# Design review of a nanobody against an Oligoflexus NTF2 family protein

The starting design is a 112-residue nanobody that sits across a loop and a neighboring helix of its target, a nuclear transport factor 2 family protein from Oligoflexus.

Target sequence: MSKTPKEIWEIQHNLVLNFDVDQHAELFAEDGVWEFPRAPQGSKVKLEGRDAIREWVIENAKSSQEAGHRVLGYEEIVIHETSDPSVIVVEFDLHGEVTHTGERFRRSYVQVLRVRDGKIVSLRDYFN

Starting nanobody: EVQLVESGGGLVQAGGSLRLSCVASGITGNIFFMAWYRQPPGNERDWVATIMSSRTEYADSVKGRFTVSRDNAKNTLYLQMNSLEPEDTATYYCWDFWDDIWGQGTLVTVSS

Modelled complex:
Amino acid sequence: MSKTPKEIWEIQHNLVLNFDVDQHAELFAEDGVWEFPRAPQGSKVKLEGRDAIREWVIENAKSSQEAGHRVLGYEEIVIHETSDPSVIVVEFDLHGEVTHTGERFRRSYVQVLRVRDGKIVSLRDYFN
Amino acid sequence: EVQLVESGGGLVQAGGSLRLSCVASGITGNIFFMAWYRQPPGNERDWVATIMSSRTEYADSVKGRFTVSRDNAKNTLYLQMNSLEPEDTATYYCWDFWDDIWGQGTLVTVSS
Repeated sequence: MSKTPKEIWEIQHNLVLNFDVDQHAELFAEDGVWEFPRAPQGSKVKLEGRDAIREWVIENAKSSQEAGHRVLGYEEIVIHETSDPSVIVVEFDLHGEVTHTGERFRRSYVQVLRVRDGKIVSLRDYFN
Repeated sequence: EVQLVESGGGLVQAGGSLRLSCVASGITGNIFFMAWYRQPPGNERDWVATIMSSRTEYADSVKGRFTVSRDNAKNTLYLQMNSLEPEDTATYYCWDFWDDIWGQGTLVTVSS
């Protein structure tokens, strides 16, 4: 029985916490797409396909480690099921820390996640 | 606090080249998800180019003429602008996607 979109969301974010870049990338379908629609007007930013997503996940994890950015956890999680059982909308806050200064930061997210056969086929990532 | 400072703008004749810089400060890591925008006089801010890790994307109007790059050691994003046209006249801004912050802008004027 394939994992639900909620289960996939939880797995993905646990993989982020553990810097498990290979398993994170494998969570996406081979033709999966990760988009960032909040980019200012006209931006053409999206990652098409697991290979592009893998490169980005690796680079993002490396950059975060070099910056000393540590994700402490996720809070204020609200999961909205939709009329399409393959699609959920998740609101949450990421709480993090800059390890060498102790400075805390918070980033608010809304994600629209579509899952097919236990893999992410579409992630629309809104954050601020 | 994260700040972005653009520089390198100026007056250039059509067909000329300029290289803009965007220096990030207050960031404790690499600049890997950033963009260039421009605001022509009297108009809205238009997207120019994005760099996202190793990937780059360009607005159709600048493809083949503009190149974005970065120097992580200097926390600096660059925009190399070649074959400039009067329509490229604008204030150019860099933007940091993660922190949602803008620089103050640098003015580019292309004369015919």

All structures here are modeled, and every verdict on binding is a prediction drawn from them, not a measurement. Numbering is sequential along each chain and follows no antibody scheme.

The binder's framework residues Tyr37, Trp47 and Trp102, with Trp95 of CDR3, cradle the target loop from Ala39 to Lys44. Binder Phe33, Met52, Phe97 and Trp98 cover a hydrophobic patch that includes target Phe36, Val45, Trp56 and Phe127. Binder Phe32 lies against the helix, where binder Arg70 forms a salt bridge with target Glu59. Each mutant is made from the incumbent, the best design so far, and all swaps are in the binder.

1. The Phe33Ile/Thr50Arg form is predicted to grip the target far less tightly than the starting design. Phe33 rests against target Phe36 and Val45, while Thr50 grazes target Ser43 and Val45. Arginine may crowd that loop, but the mutant has no reliable pose to check this against.

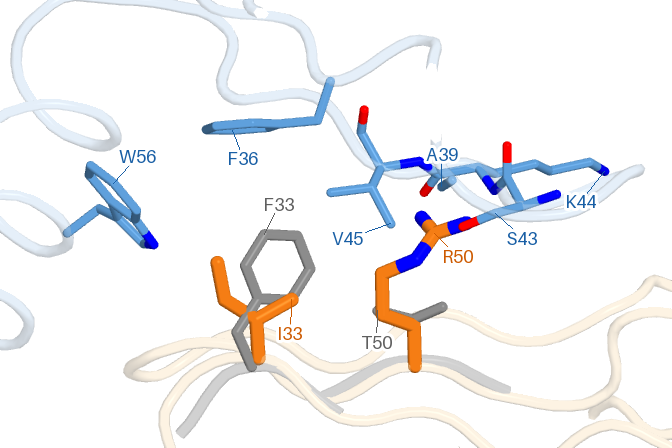
Phe33Ile/Thr50Arg is overlaid on the earlier pose, with old side chains gray, new ones orange and target residues, including Phe36, Ser43 and Val45, blue. Only one of the repeated predictions is pictured each time, with dashes for its possible hydrogen bonds; the text follows the consensus of the predictions, so the two can differ.

2. With Ser53Leu/Ser54Ile in place, the binder is predicted to fall far short of the incumbent. The serines skim the target helix at Glu55, Trp56 and Glu59. The mutant cannot be placed with confidence; bulky hydrocarbon chains may suit this acidic surface poorly.

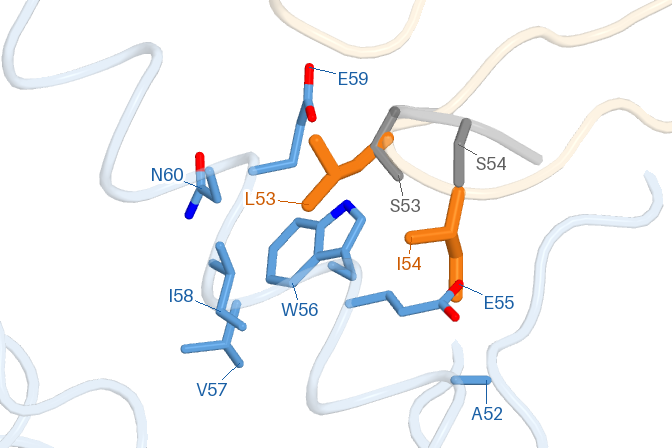
Ser53Leu/Ser54Ile is overlaid on the earlier pose beside target Glu55, Trp56 and Glu59.

3. One would expect the Phe32Leu/Ser53Thr/Arg55Ser/Phe97Leu mutant to bind far more weakly than the incumbent. It gives up the Phe32 ring on the helix and the Phe97 ring against target Phe36, Ala39 and Phe127. Lost aromatic packing is a plausible cause, though no dependable pose emerges.

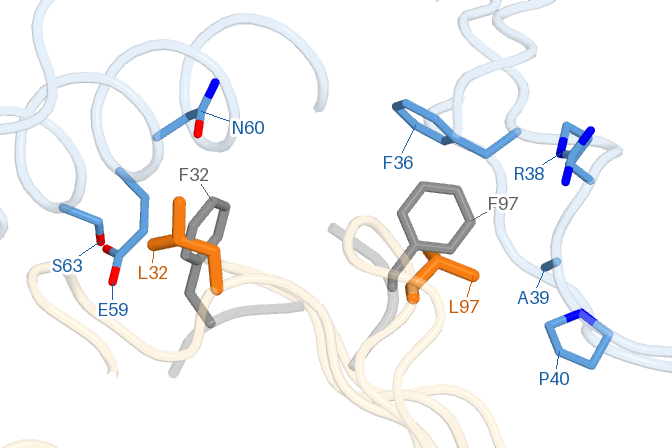
Phe97Leu and Phe32Leu are overlaid on the earlier pose near target Phe36, Ala39, Asn60 and Ser63.

4. The Thr28Glu/Phe32Tyr/Phe33Met/Phe97Trp form is modeled as gripping less tightly. The phenylalanines facing target Phe36, Val45, Trp56 and Phe127 all change shape together, which may spoil their fit. The mutant's placement is uncertain, and no single swap can be blamed.

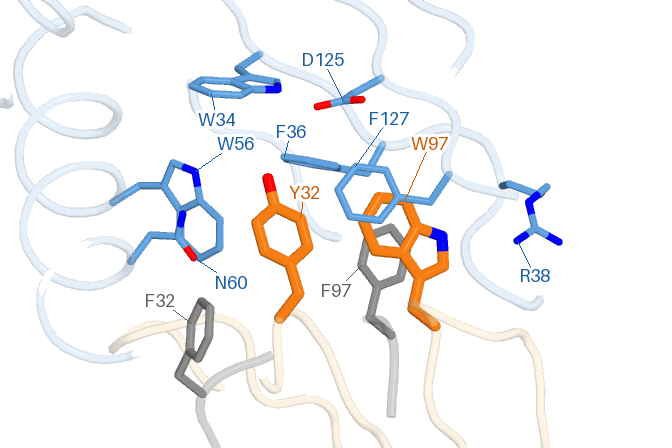
Phe97Trp and Phe32Tyr appear with target Phe36, Trp56, Asn60 and Phe127.

5. With Asn30Lys/Ser53Asp/Phe97Glu/Asp100Glu in place, the binder is predicted to underperform by a wide margin. Of the replaced residues, only Phe97 makes substantial contact. No convincing pose forms, perhaps because a carboxylate is costly to bury against target Phe36 and Phe127.

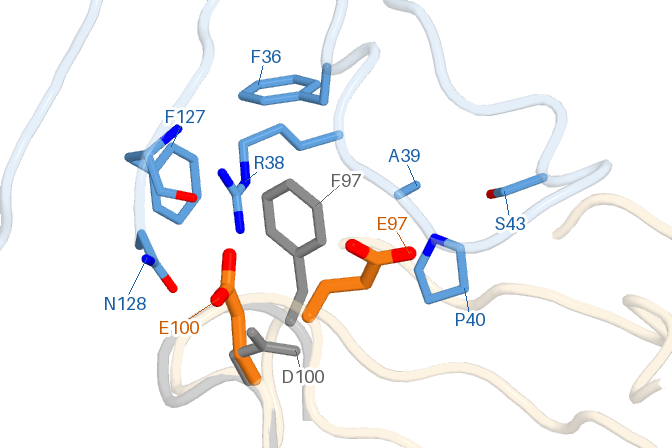
Phe97Glu and Asp100Glu are overlaid on the earlier pose near target Phe36, Arg38 and Phe127.

6. The Arg55Met/Asp99Phe mutant is expected to bind much more weakly. Arg55 brushes target Lys46, Leu47 and Ala52, and Asp99 lies near target Arg107. Charge complementarity may matter, but such light contacts do not explain why the mutant lacks a settled pose.

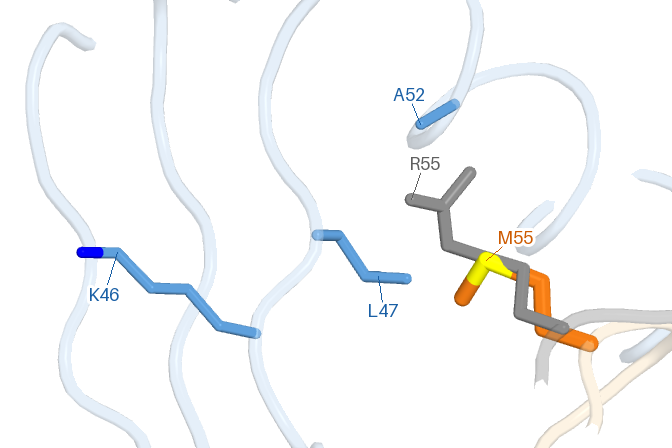
Arg55Met appears with target Lys46, Leu47 and Ala52.

7. The Thr50Ser/Trp98Gln form has a weaker predicted grip. Trp98 spans target Trp56, Arg107 and Phe127, whereas glutamine keeps only Phe127. Ser50 still grazes target Ser43, and the Arg70 salt bridge disappears. Losing the broad indole surface is the likely cost, although that swap is not isolated.

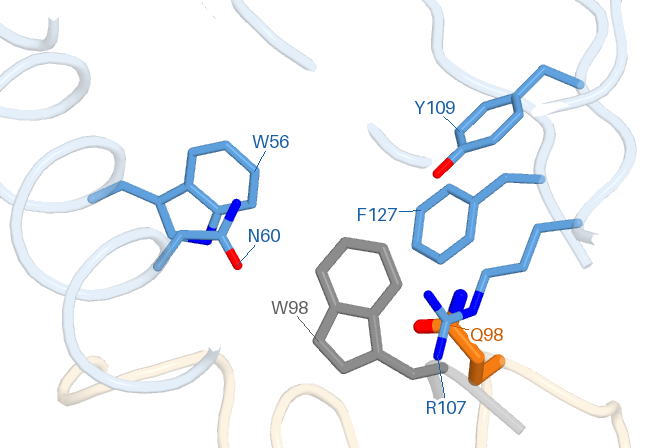
Trp98Gln appears with target Trp56, Arg107 and Phe127.

8. With Asn30Pro/Phe32Leu in place, the binder is predicted to roughly match the incumbent. Leu32 keeps target Trp56 and Asn60 but loses Ser63, while Pro30 meets target Ser64. Thr50 gains a hydrogen bond to the backbone of target Ser43, and the Arg70 salt bridge goes. Gains and losses seem to cancel, and the starting design stays.

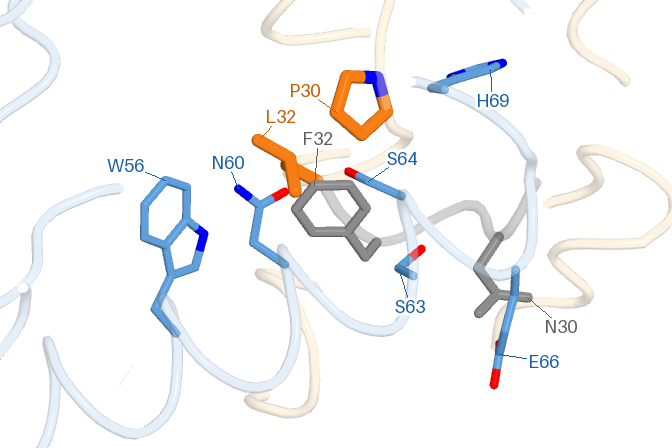
Phe32Leu and Asn30Pro appear with target Trp56, Asn60, Ser63 and Ser64.

9. One would expect the Phe33Asn/Met52Ile mutant to bind more tightly, and it becomes the incumbent. Position 33 trades packing against target Phe36 and Val45 for hydrogen bonds to target Trp56 and Asn60. Ile52 keeps methionine's contact with target Val45 and Trp56 but gives up Phe36 and Leu47. Binder Tyr37 gains bonds to the backbone of target Gln41 and Ser43, though the Arg70 salt bridge is lost. The more compact pair may let the target loop settle closer.

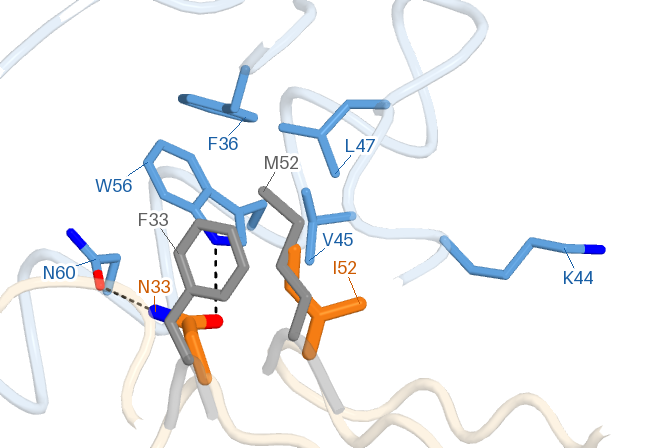
Met52Ile and Phe33Asn appear with target Phe36, Val45, Trp56 and Asn60.

10. The Ser53Tyr/Phe97Trp form is predicted to grip far less tightly than the new incumbent. The pose shifts: Trp97 keeps target Phe127 but leaves Phe36, Val45 and Trp56 for Arg38 to Pro40, and Tyr53 exchanges target Glu59 for Asn60. Hydrogen bonds from Asn33 to target Asn60 and from Tyr37 to target Pro40 break, suggesting that the larger rings lever the binder out of position.

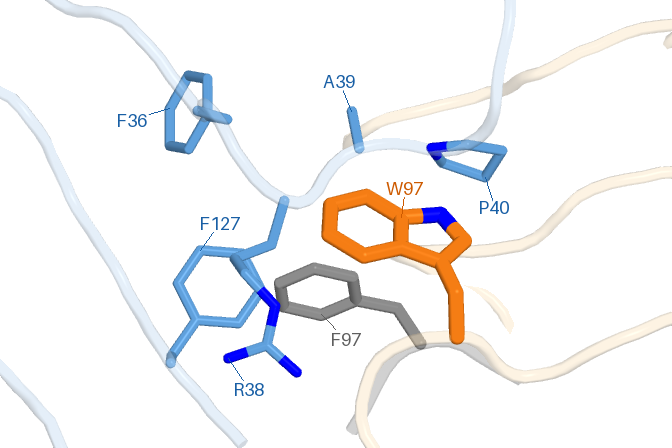
Phe97Trp appears with target Phe36, Arg38, Pro40 and Phe127, with the old binder overlaid on the new pose.

11. With Thr50Gln/Ser53Thr in place, the binder is predicted to outperform the incumbent, and both swaps carry forward. The longer Gln50 bonds to the backbone of target Lys44 instead of Ser43. Thr53 lies against target Glu59 and Asn60, where serine meets Trp56 and Glu59. Its extra methyl may improve the fit to the helix, but either swap could be responsible.

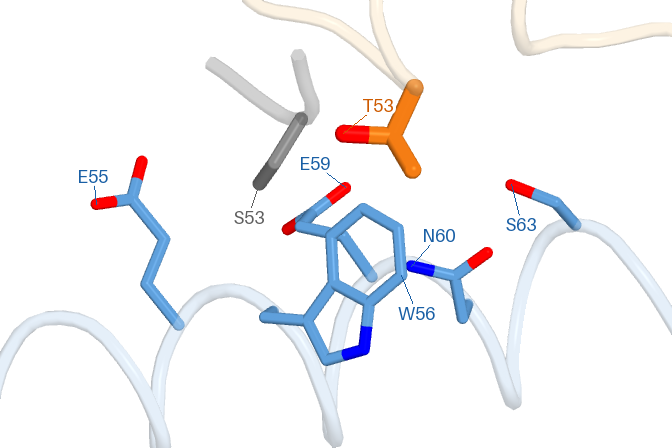
Ser53Thr appears with target Trp56, Glu59 and Asn60.

12. The Gly29Ala/Gln50Thr/Ser54Lys/Glu57Asp mutant is expected to bind more tightly and takes over as incumbent. Lys54 forms a salt bridge with target Glu59, which serine scarcely reaches. The restored Thr50 bonds to the backbone of target Ser43, Asp57 keeps contact with target Lys44, and Ala29 grazes target His69. Elsewhere, the Ile27 backbone gains a bond to target His69, and Arg55 gains one to the backbone of target Lys44. The new charge pair is an attractive explanation, but it is not tested alone.

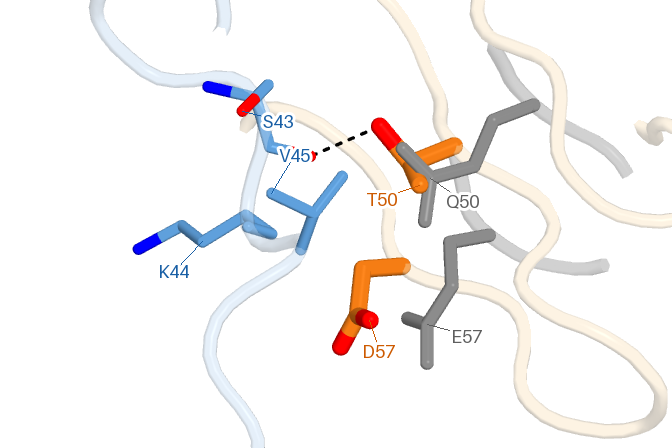
Gln50Thr and Glu57Asp appear with target Ser43, Lys44 and Val45.

13. The Ile27Phe/Asn33Gly/Thr53Trp/Asp57Glu form has a far weaker predicted grip. Glycine cannot make Asn33's side-chain bonds to target Trp56 and Asn60, and tryptophan may be too large for Thr53's place against the helix. Without a trustworthy pose, both explanations remain tentative.

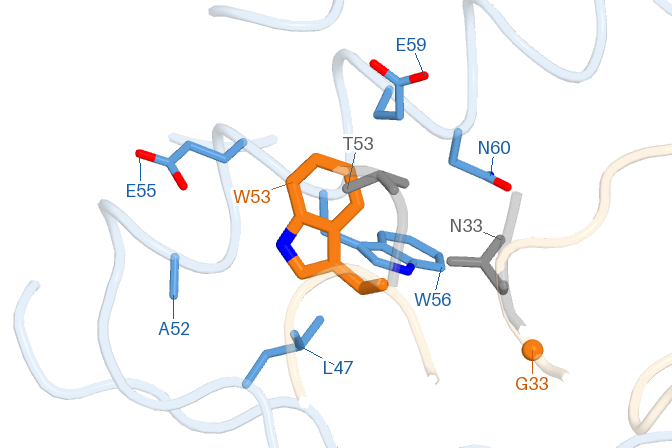
Thr53Trp and Asn33Gly appear with target Trp56, Glu59 and Asn60.

14. With Thr28Phe/Asp57Trp in place, the binder is predicted to trail the incumbent badly. Phe28 meets target Phe105 as threonine does, but Trp57 only brushes target Lys44, where aspartate sits close and offers an opposite charge. Tyr37 and Thr50 lose their bonds to target Ser43, and Asn33 its bond to target Asn60, so the disturbance appears to spread.

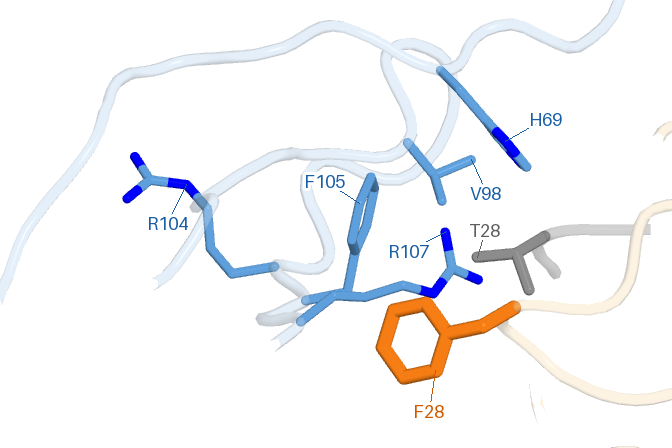
Thr28Phe appears with target His69, Val98 and Phe105.

15. One would expect the Ile52Val/Asp57Tyr mutant to bind far more weakly. Val52 still meets target Val45 and Trp56, and Tyr57 still meets target Lys44, so these contacts explain little. However, Arg55 loses its bonds to the backbone of target Lys44 and Lys46. That loss, the missing charge at 57 or thinner packing at 52 could each contribute.

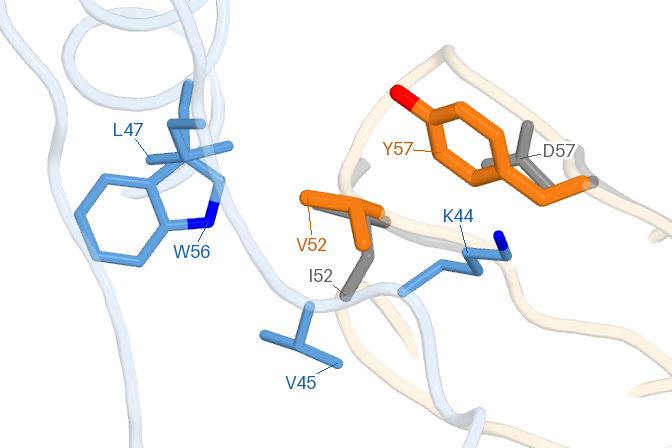
Ile52Val/Asp57Tyr appears with target Lys44, Val45 and Trp56.

16. The Asn30Leu/Arg55Ser/Asp99Ile/Asp100Lys form is modeled as gripping far less tightly. In the incumbent, Asp99 and Asp100 form salt bridges with target Arg107 and Arg38 respectively, and Arg55 holds the loop backbone. Removing these side chains and putting lysine near target Arg38 may be why no credible pose remains.

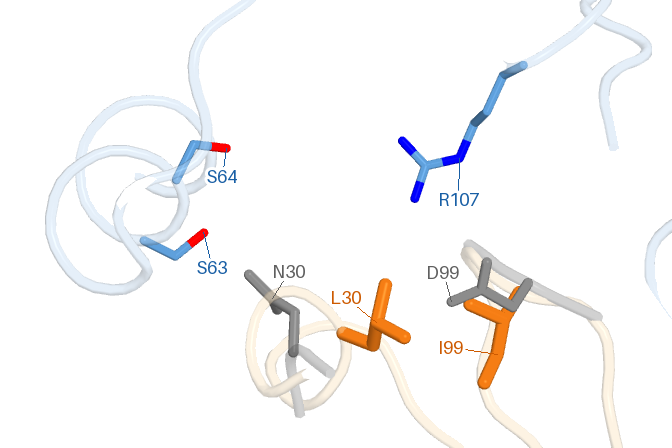
Asn30Leu and Asp99Ile are overlaid on the earlier pose near target Ser63, Ser64 and Arg107.

17. With Phe32Trp/Arg55Gln/Asp57Asn/Phe97Leu in place, the binder is predicted to underperform the incumbent. Trp32 and Asn57 keep target Ser63 and Lys44 respectively. Gln55 bonds to target Glu55 instead of the loop backbone, and Leu97 retains target Phe36 and Phe127 but loses Val45 and Trp56. A looser hold on both loop and patch probably accounts for the decline.

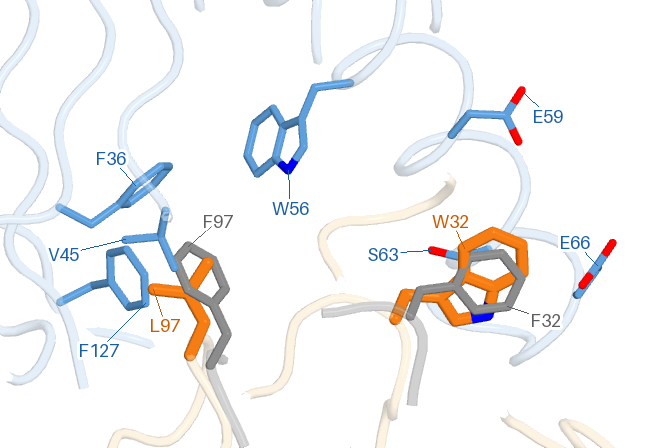
Phe97Leu and Phe32Trp appear with target Phe36, Val45, Trp56, Ser63 and Phe127.

The best design is mutant 12, which differs from the start by Gly29Ala/Phe33Asn/Met52Ile/Ser53Thr/Ser54Lys/Glu57Asp. It is predicted to bind far better than the starting design, and its interface is modeled with confidence.

Final nanobody: EVQLVESGGGLVQAGGSLRLSCVASGITANIFNMAWYRQPPGNERDWVATIITKRTDYADSVKGRFTVSRDNAKNTLYLQMNSLEPEDTATYYCWDFWDDIWGQGTLVTVSS

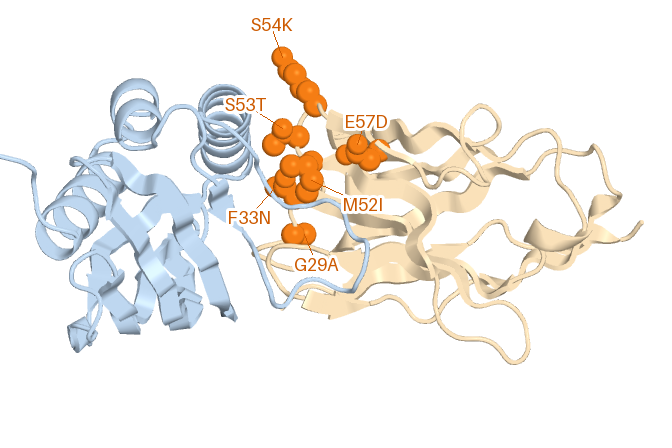
The final complex shows the target in pale blue and the binder in pale orange, with side chains that differ from the start as orange spheres.

The predictions favor a binder with a hydrophobic center and a polar rim. Binder Phe97, Trp98 and Ile52 cover the target's hydrophobic patch, while Trp47, Trp95 and Trp102 support the target loop and Tyr37, Thr50 and Arg55 hydrogen-bond to its backbone. Toward the helix, the favored binder has a small hydrogen-bonding residue at 33, threonine at 53 and lysine at 54, opposite target Glu59. Acidic side chains at binder positions 57, 99 and 100 face target Lys44, Arg107 and Arg38.

The predictions disfavor bulky residues at binder position 53, aromatics at 57, and replacing Arg55, Phe97, Trp98 or the CDR3 aspartates. Every mutant combines swaps, so these preferences are inferred from combinations and remain unproven for any single position.